# Side-chain edits in a minibinder against a Brachyspira protein

The target is a putative Se/S carrier protein-like domain-containing protein from Brachyspira.

Target sequence: MTKSFCYLKTPRDLIKAEKILSDAGIEVIVRPAPEPIFGVCNMAIDIKDNDKVYIVSLLEAAGLVVLIKDSE

Starting binder sequence: MSKVTLLKLVIIAVRNNEFLRAIRVIREIGKSDMTDFMIRKTRKARRTLKITRSGKGGNLAELERRLIQASQIAITLAEFLIADQ

Structure prediction before any mutation:
Amino acid sequence: MTKSFCYLKTPRDLIKAEKILSDAGIEVIVRPAPEPIFGVCNMAIDIKDNDKVYIVSLLEAAGLVVLIKDSE
Amino acid sequence: MSKVTLLKLVIIAVRNNEFLRAIRVIREIGKSDMTDFMIRKTRKARRTLKITRSGKGGNLAELERRLIQASQIAITLAEFLIADQ
Repeated sequence: MTKSFCYLKTPRDLIKAEKILSDAGIEVIVRPAPEPIFGVCNMAIDIKDNDKVYIVSLLEAAGLVVLIKDSE
Repeated sequence: MSKVTLLKLVIIAVRNNEFLRAIRVIREIGKSDMTDFMIRKTRKARRTLKITRSGKGGNLAELERRLIQASQIAITLAEFLIADQ
């Protein structure tokens, strides 16, 4: 329960997100999506729960649409 | 050689663990944030395979999982770019 998955609409958006987070000093892991979700690409970013609110804030400020799903 | 053909060659090379060949083909496609990311994942797969073959990495199941993940990310991106043409 200490990890969440961050999804974006397209692989282009996901790569942009990874760059934004890396530039902000947040180390993240991109992996294949654990399950298909309609409307998002089939890759996800693993994020720590502690970083969740900050990450969403950074990505939305950049104009990205973000879907967060908790690991359960 | 067309971008689609090059992308198909990347997929084949990655599936065969021919990571240096995959990187050379990706560079022939051109430089972009997308191809830079593909190269980073392909290099990660190559490093993971080298550690696995060396026997020095510890948990073989975890190393195999990391290899498959990095390879699949590179393949998925190549498949997206083919469909985007």

All structures and binding outcomes here are computed predictions, and none has been measured in an experiment.

## The binder's helices 3 and 4 around target R12 and M43

The first variant carries D84L, near the end of the binder's helix 4, where D84 forms a salt bridge with target R12. The edit is computed to be unfavorable, so the starting design remains the parent sequence, the best so far and the basis for the next edit. The variant cannot be placed on the target with confidence. A likely cause is that leucine offers no charge to pair with the arginine.

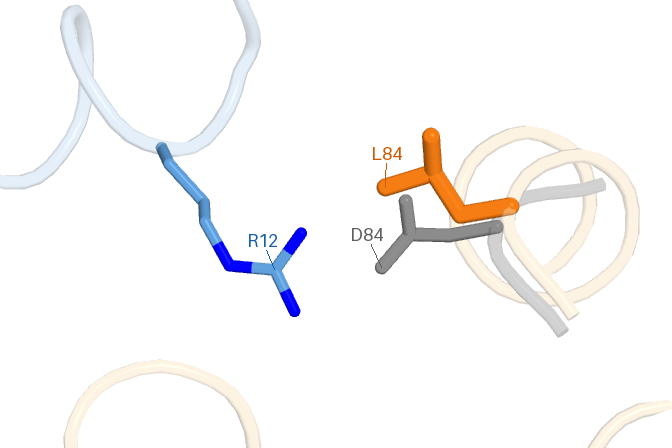
D84L beside target R12, with the variant laid onto the parent's pose, the old side chain gray, the new one orange and the target residue blue. Each close-up shows one of several predicted models, with close polar atoms joined by dashes; only those that persist from model to model count as bonds in the text.

M34E changes a helix 3 methionine that rests against target R12 and I15. The result is a predicted gain, and E34 enters the parent sequence. The glutamate forms a salt bridge with R12, while binder F37 picks up target L14 and binder K41 pairs with target E18. The benefit could come from the new charge, or from removing the methionine and letting the helix settle differently.

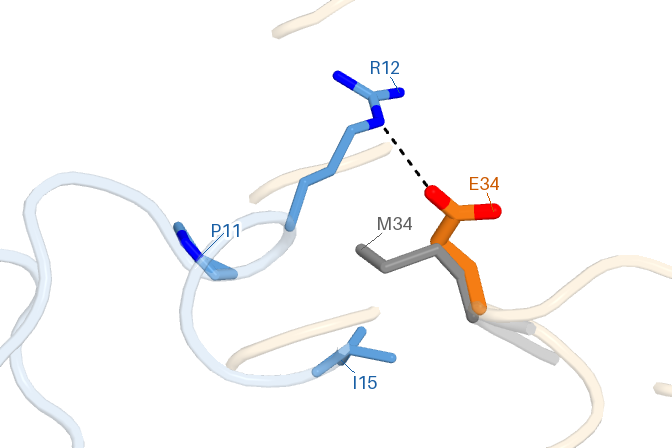
M34E with target P11, R12 and I15.

On helix 4, T76N replaces a threonine that touches target M43. This variant is a far better predicted binder and becomes the parent sequence. N76 keeps the M43 contact, lies against target N42 and makes a hydrogen bond to its backbone. The asparagine amide extends farther than the threonine hydroxyl, which probably brings that backbone within reach.

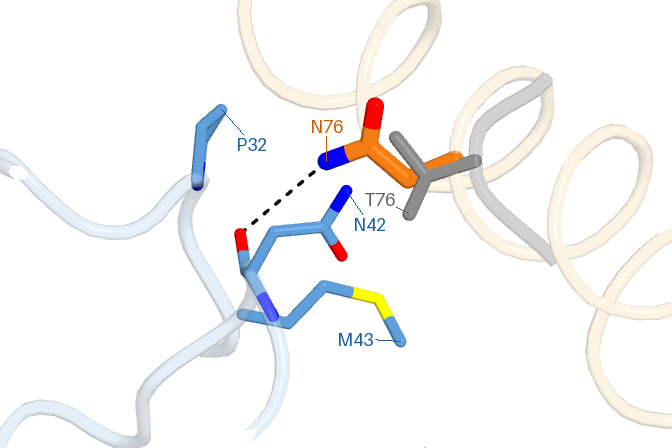
T76N with target P32, N42 and M43.

I73V+D84E shortens an isoleucine seated among target V30, R31, P32 and M43, and lengthens the acid paired with target R12. Together the edits are predicted to strengthen binding, and both are carried forward. Each new residue keeps the old partners, and binder F37 now also reaches M43. Valine may fit more easily, or glutamate may meet R12 with less strain, but this variant cannot separate the two effects.

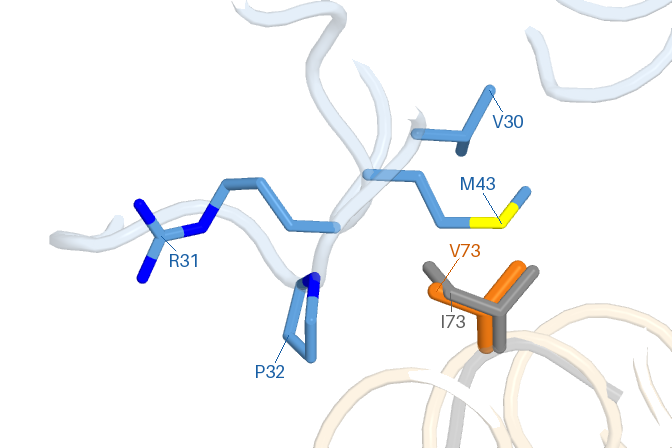
I73V with target V30, R31, P32 and M43.

## The surface from target I15 to V30

D33H alters a helix 3 aspartate that only grazes target I15. Predicted binding is essentially unchanged, and the parent sequence keeps D33. Histidine makes the same marginal contact, which suggests that the position is too peripheral for this swap to matter.

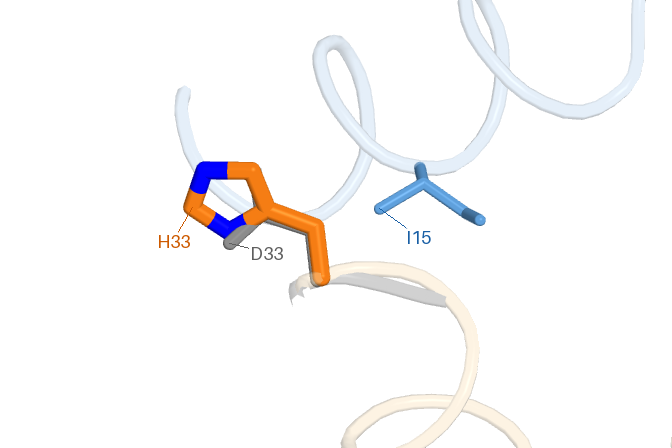
D33H with target I15.

Next, L77M replaces a helix 4 leucine that leans on target I15. The edit is computed to be favorable and joins the parent sequence. M77 retains I15 and extends to target P11. Methionine is unbranched and flexible, so it can plausibly follow this nonpolar surface farther than leucine can.

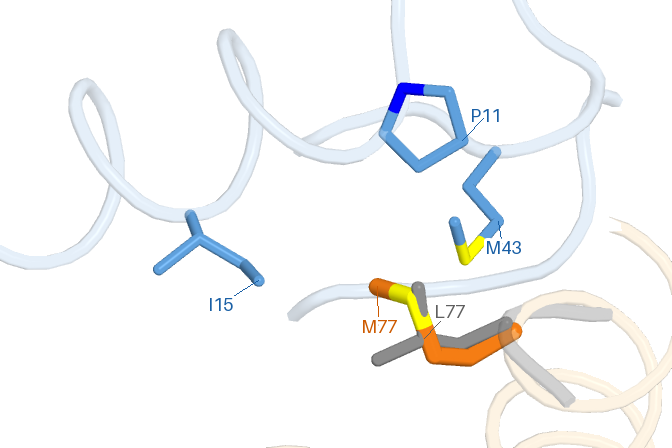
L77M with target P11, I15 and M43.

K41A trims a helix 3 lysine that forms a salt bridge with target E18 and touches target V30. There is no clear predicted gain or loss, so K41 stays. Alanine has no consistent target contact, while binder F37 gains one with V30. That may compensate, or the salt bridge may be worth little, as is common where water competes for the charges.

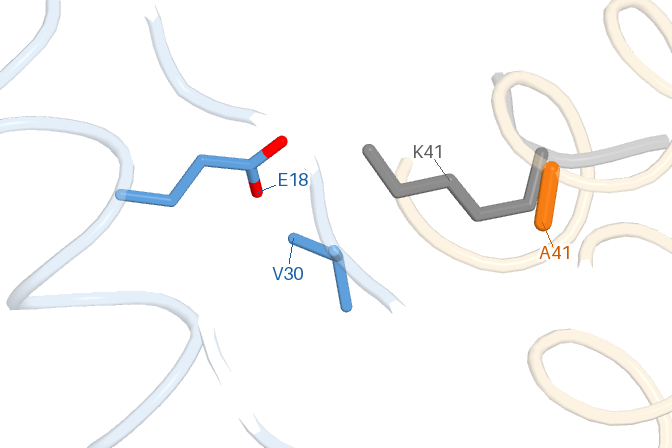
K41A with target E18 and V30.

V73E puts an acid in place of the valine that sits against target V30, R31, P32 and M43. A large predicted loss follows, and V73 is retained. E73 touches target I29 and hydrogen-bonds to the V30 backbone, but the binder shifts. Binder D33 takes over the target R12 salt bridge from E34, and binder F37 leaves target L14. A charge is probably too costly to bury in the valine's site, and the new hydrogen bond does not appear to repay the rearrangement.

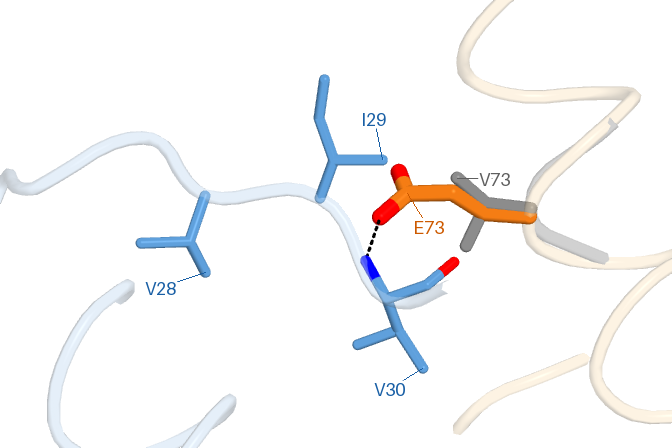
V73E with target V28, I29 and V30, with the old binder laid onto the new pose.

## The end of helix 4, facing target P11 and R12

E84D shortens by one carbon the binder acid that pairs with target R12. This is predicted to weaken binding greatly, and the parent sequence keeps E84. In this background D84 makes no stable target contact, although it reached R12 in the starting design. Reach therefore seems to matter as well as charge, which suggests that D84E contributed to the earlier paired gain.

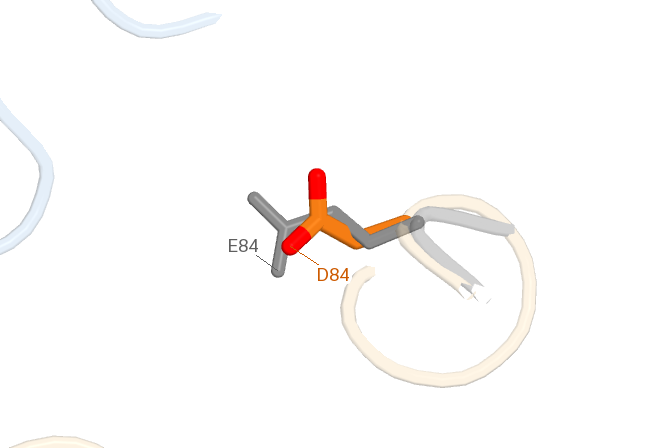
E84D, with the old binder laid onto the new pose and no target residue near enough to draw.

One helical turn away, L81E replaces a leucine that just brushes target R12. The variant is a much poorer predicted binder and is set aside. E81 does form a salt bridge with R12, so the contacts do not explain the result. The extra acid might crowd binder E34 and E84, or the leucine might support the binder's own fold.

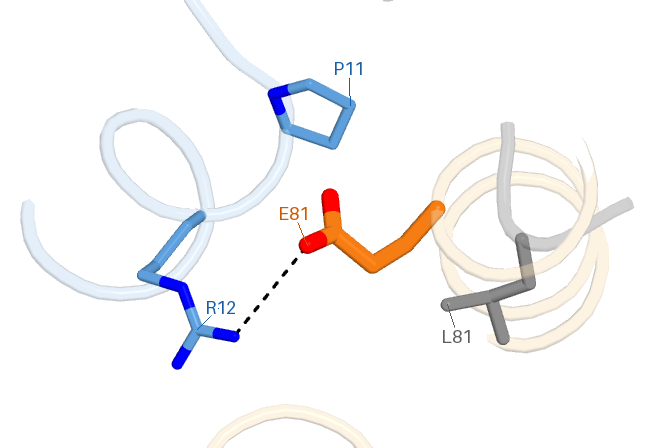
L81E with target P11 and R12.

R40Y+F80D edits both helices: binder R40 pairs with target E18, and binder F80 lies over target P11 and R12. The combination is computed to be strongly unfavorable, and neither edit is kept. No reliable bound arrangement emerges, so there are no new contacts to read. Exchanging an aromatic ring for a small acid could remove important packing, but the two edits are not separated here.

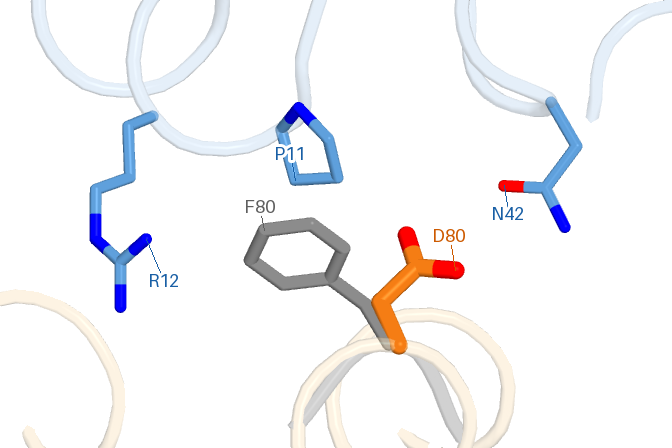
F80D with target P11, R12 and N42, with the variant laid onto the parent's pose.

E34F+F80K replaces a glutamate paired with target R12 and the ring that covers target P11 and R12. The predicted loss is large, and the parent sequence stands. In a shifted pose, F34 meets target P11, R12 and I15, and K80 meets target P11 and N42. Binder E84 loses its salt bridge too. Removing an acid and adding a base near R12 could make that region less welcoming to arginine, though either edit might be responsible.

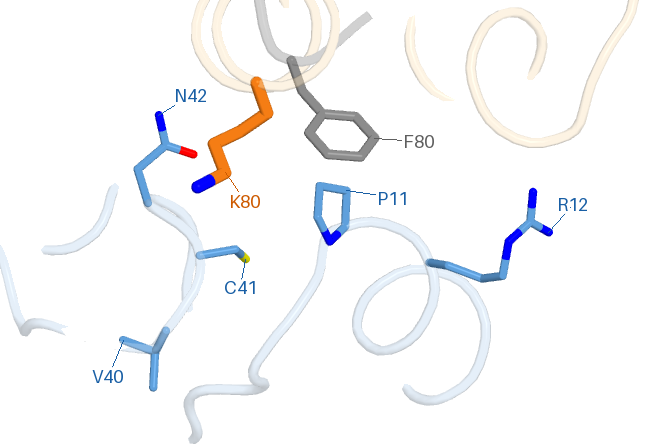
F80K in the double variant, with target P11, R12, V40, C41 and N42.

F80M exchanges that same ring, resting on target P11 and R12, for a flexible nonpolar chain. The edit is predicted to weaken binding and is not adopted. M80 touches the same target residues, so any difference presumably lies in how well it covers them. A flat aromatic face is well suited to stacking against proline and arginine.

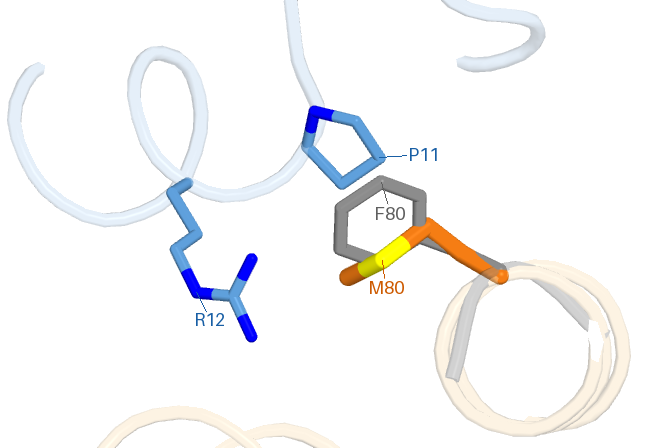
F80M with target P11 and R12.

## The target's strands and the adjoining helix

Earlier in helix 4, Q69D changes a glutamine that contacts target R31 and P32. Predicted binding stays about level, and Q69 remains. D69 keeps P32 but loses R31, and makes no salt bridge with that arginine. This position appears to tolerate a shorter, charged side chain without benefiting from it.

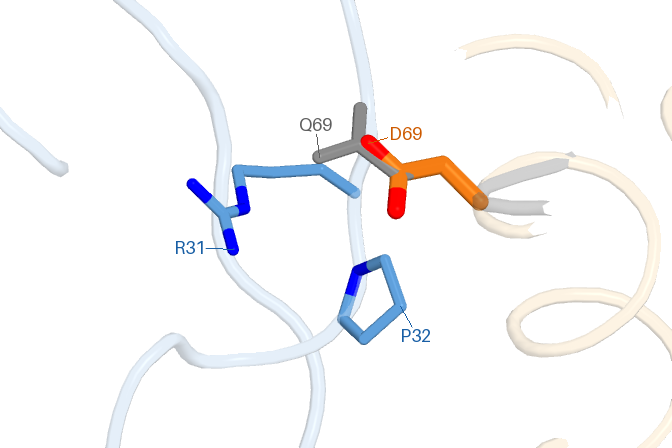
Q69D with target R31 and P32.

F37N+K41M changes the helix 3 ring that touches target L14, I15 and M43, along with the lysine that meets target E18 and V30. The result is a far poorer predicted binder, and both edits are dropped. N37 keeps only I15, and M41 lies against I15 and E18. The binder moves, drawing its Q72 and V73 away from target P32. Since K41A was tolerated, losing the ring is the likelier cause, although M41 is not tested alone.

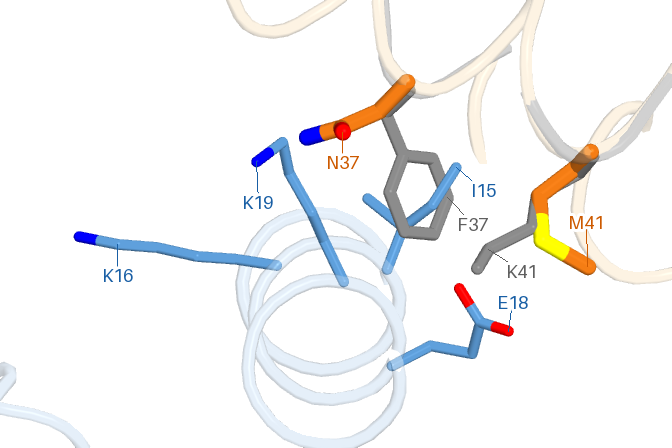
F37N+K41M with target I15, K16, E18 and K19, with the old binder laid onto the new pose.

F37I changes only that ring, placing a branched nonpolar residue where it met target L14, I15 and M43. This is computed to be highly unfavorable, so F37 stays. I37 merely skims target E18 and V30, and binder K41 loses its salt bridge with E18. Nonpolar character alone seems insufficient, and the site probably needs the length and breadth of phenylalanine.

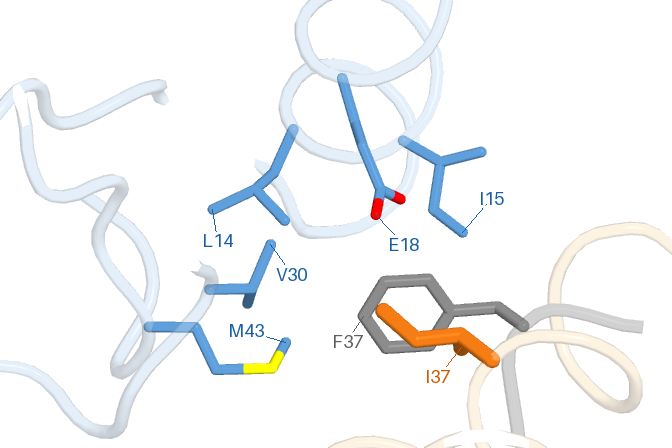
F37I with target L14, I15, E18, V30 and M43.

## Around the charges of target R12 and E18

F80K, now made alone, substitutes lysine for the ring over target P11 and R12. It brings a large predicted loss and is not carried forward. K80 contacts target P11, C41 and N42, binder E84 loses its salt bridge with R12, and binder D33 gains one. Lost ring packing and a positive charge near R12 are plausible causes. The earlier double variant thus did not need E34F to fare poorly.

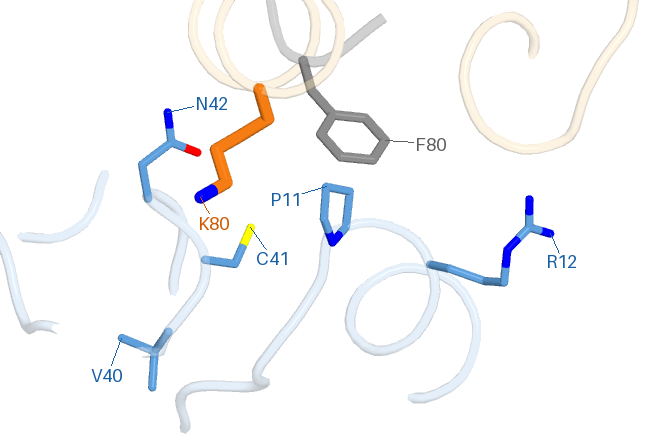
F80K alone, with target P11, R12, V40, C41 and N42.

E34A removes the helix 3 acid that lies against target R12 and pairs with its charge. The edit is computed to be roughly neutral, and the parent sequence keeps E34. A34 makes only a glancing contact with target I15. This salt bridge therefore looks dispensable, at least with binder E84 present, and the gain from M34E may have owed more to removing methionine.

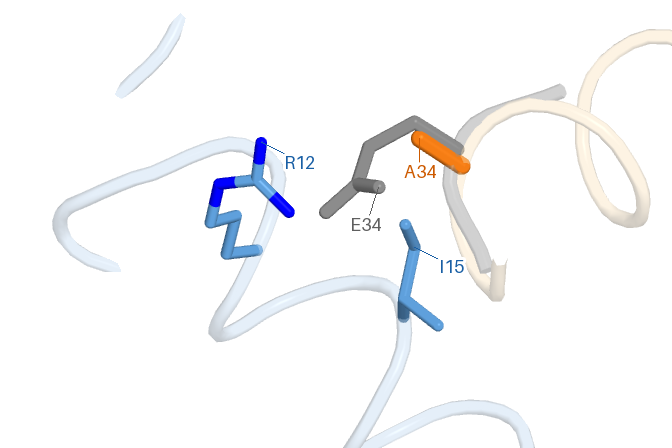
E34A with target R12 and I15.

R40D reverses the charge of the binder arginine that forms a salt bridge with target E18. Predicted binding hardly changes, and R40 is retained. D40 sits close to the like charge of E18, so the contacts alone would suggest a penalty. Water may screen the repulsion, or nearby binder K41 may offset it.

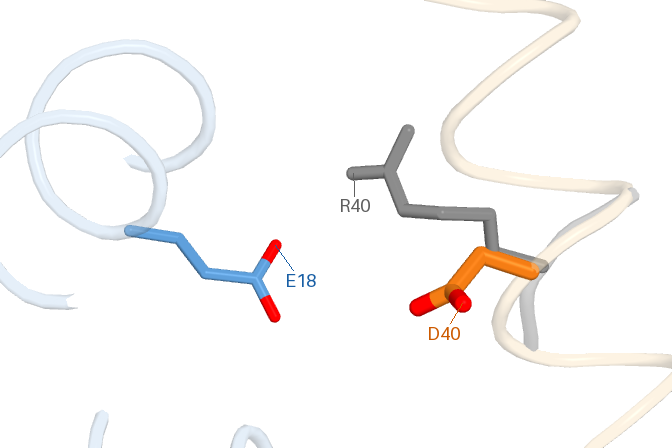
R40D with target E18.

## What the target wants from a binder

The best design overall is M34E+I73V+T76N+L77M+D84E, a far better predicted binder than the start, with a confidently modelled interface.

Final binder sequence: MSKVTLLKLVIIAVRNNEFLRAIRVIREIGKSDETDFMIRKTRKARRTLKITRSGKGGNLAELERRLIQASQVAINMAEFLIAEQ

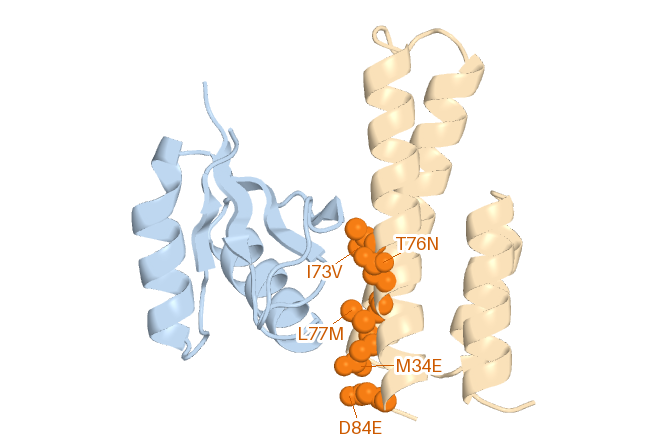
The whole final complex, with the target pale blue, the binder pale orange and the side chains that differ from the start as orange spheres.

The predictions favor a nonpolar core presented by the binder's helices 3 and 4. They prefer phenylalanine at position 37, against target L14, I15 and M43, and at position 80, over target P11 and R12. Even the nonpolar substitutes tried at those sites fall short. Binder position 73 suits a compact nonpolar residue such as valine against the target's strands, and methionine at 77 spans target P11 and I15.

Among polar residues, the predictions most favor binder N76, which reaches the backbone of target N42, and binder E84, an acid long enough to hold target R12. Binder positions 33, 34, 40, 41 and 69 each tolerate a substitution, even where it removes a salt bridge, although glutamate is preferred to methionine at 34.

The changes to avoid in the binder, by these predictions, are removing either aromatic ring, placing a charge at 73 or 80, shortening or removing the acid at 84, and replacing L81 with glutamate. A new salt bridge or hydrogen bond does not by itself bring a predicted gain, particularly when it comes at the expense of the nonpolar core.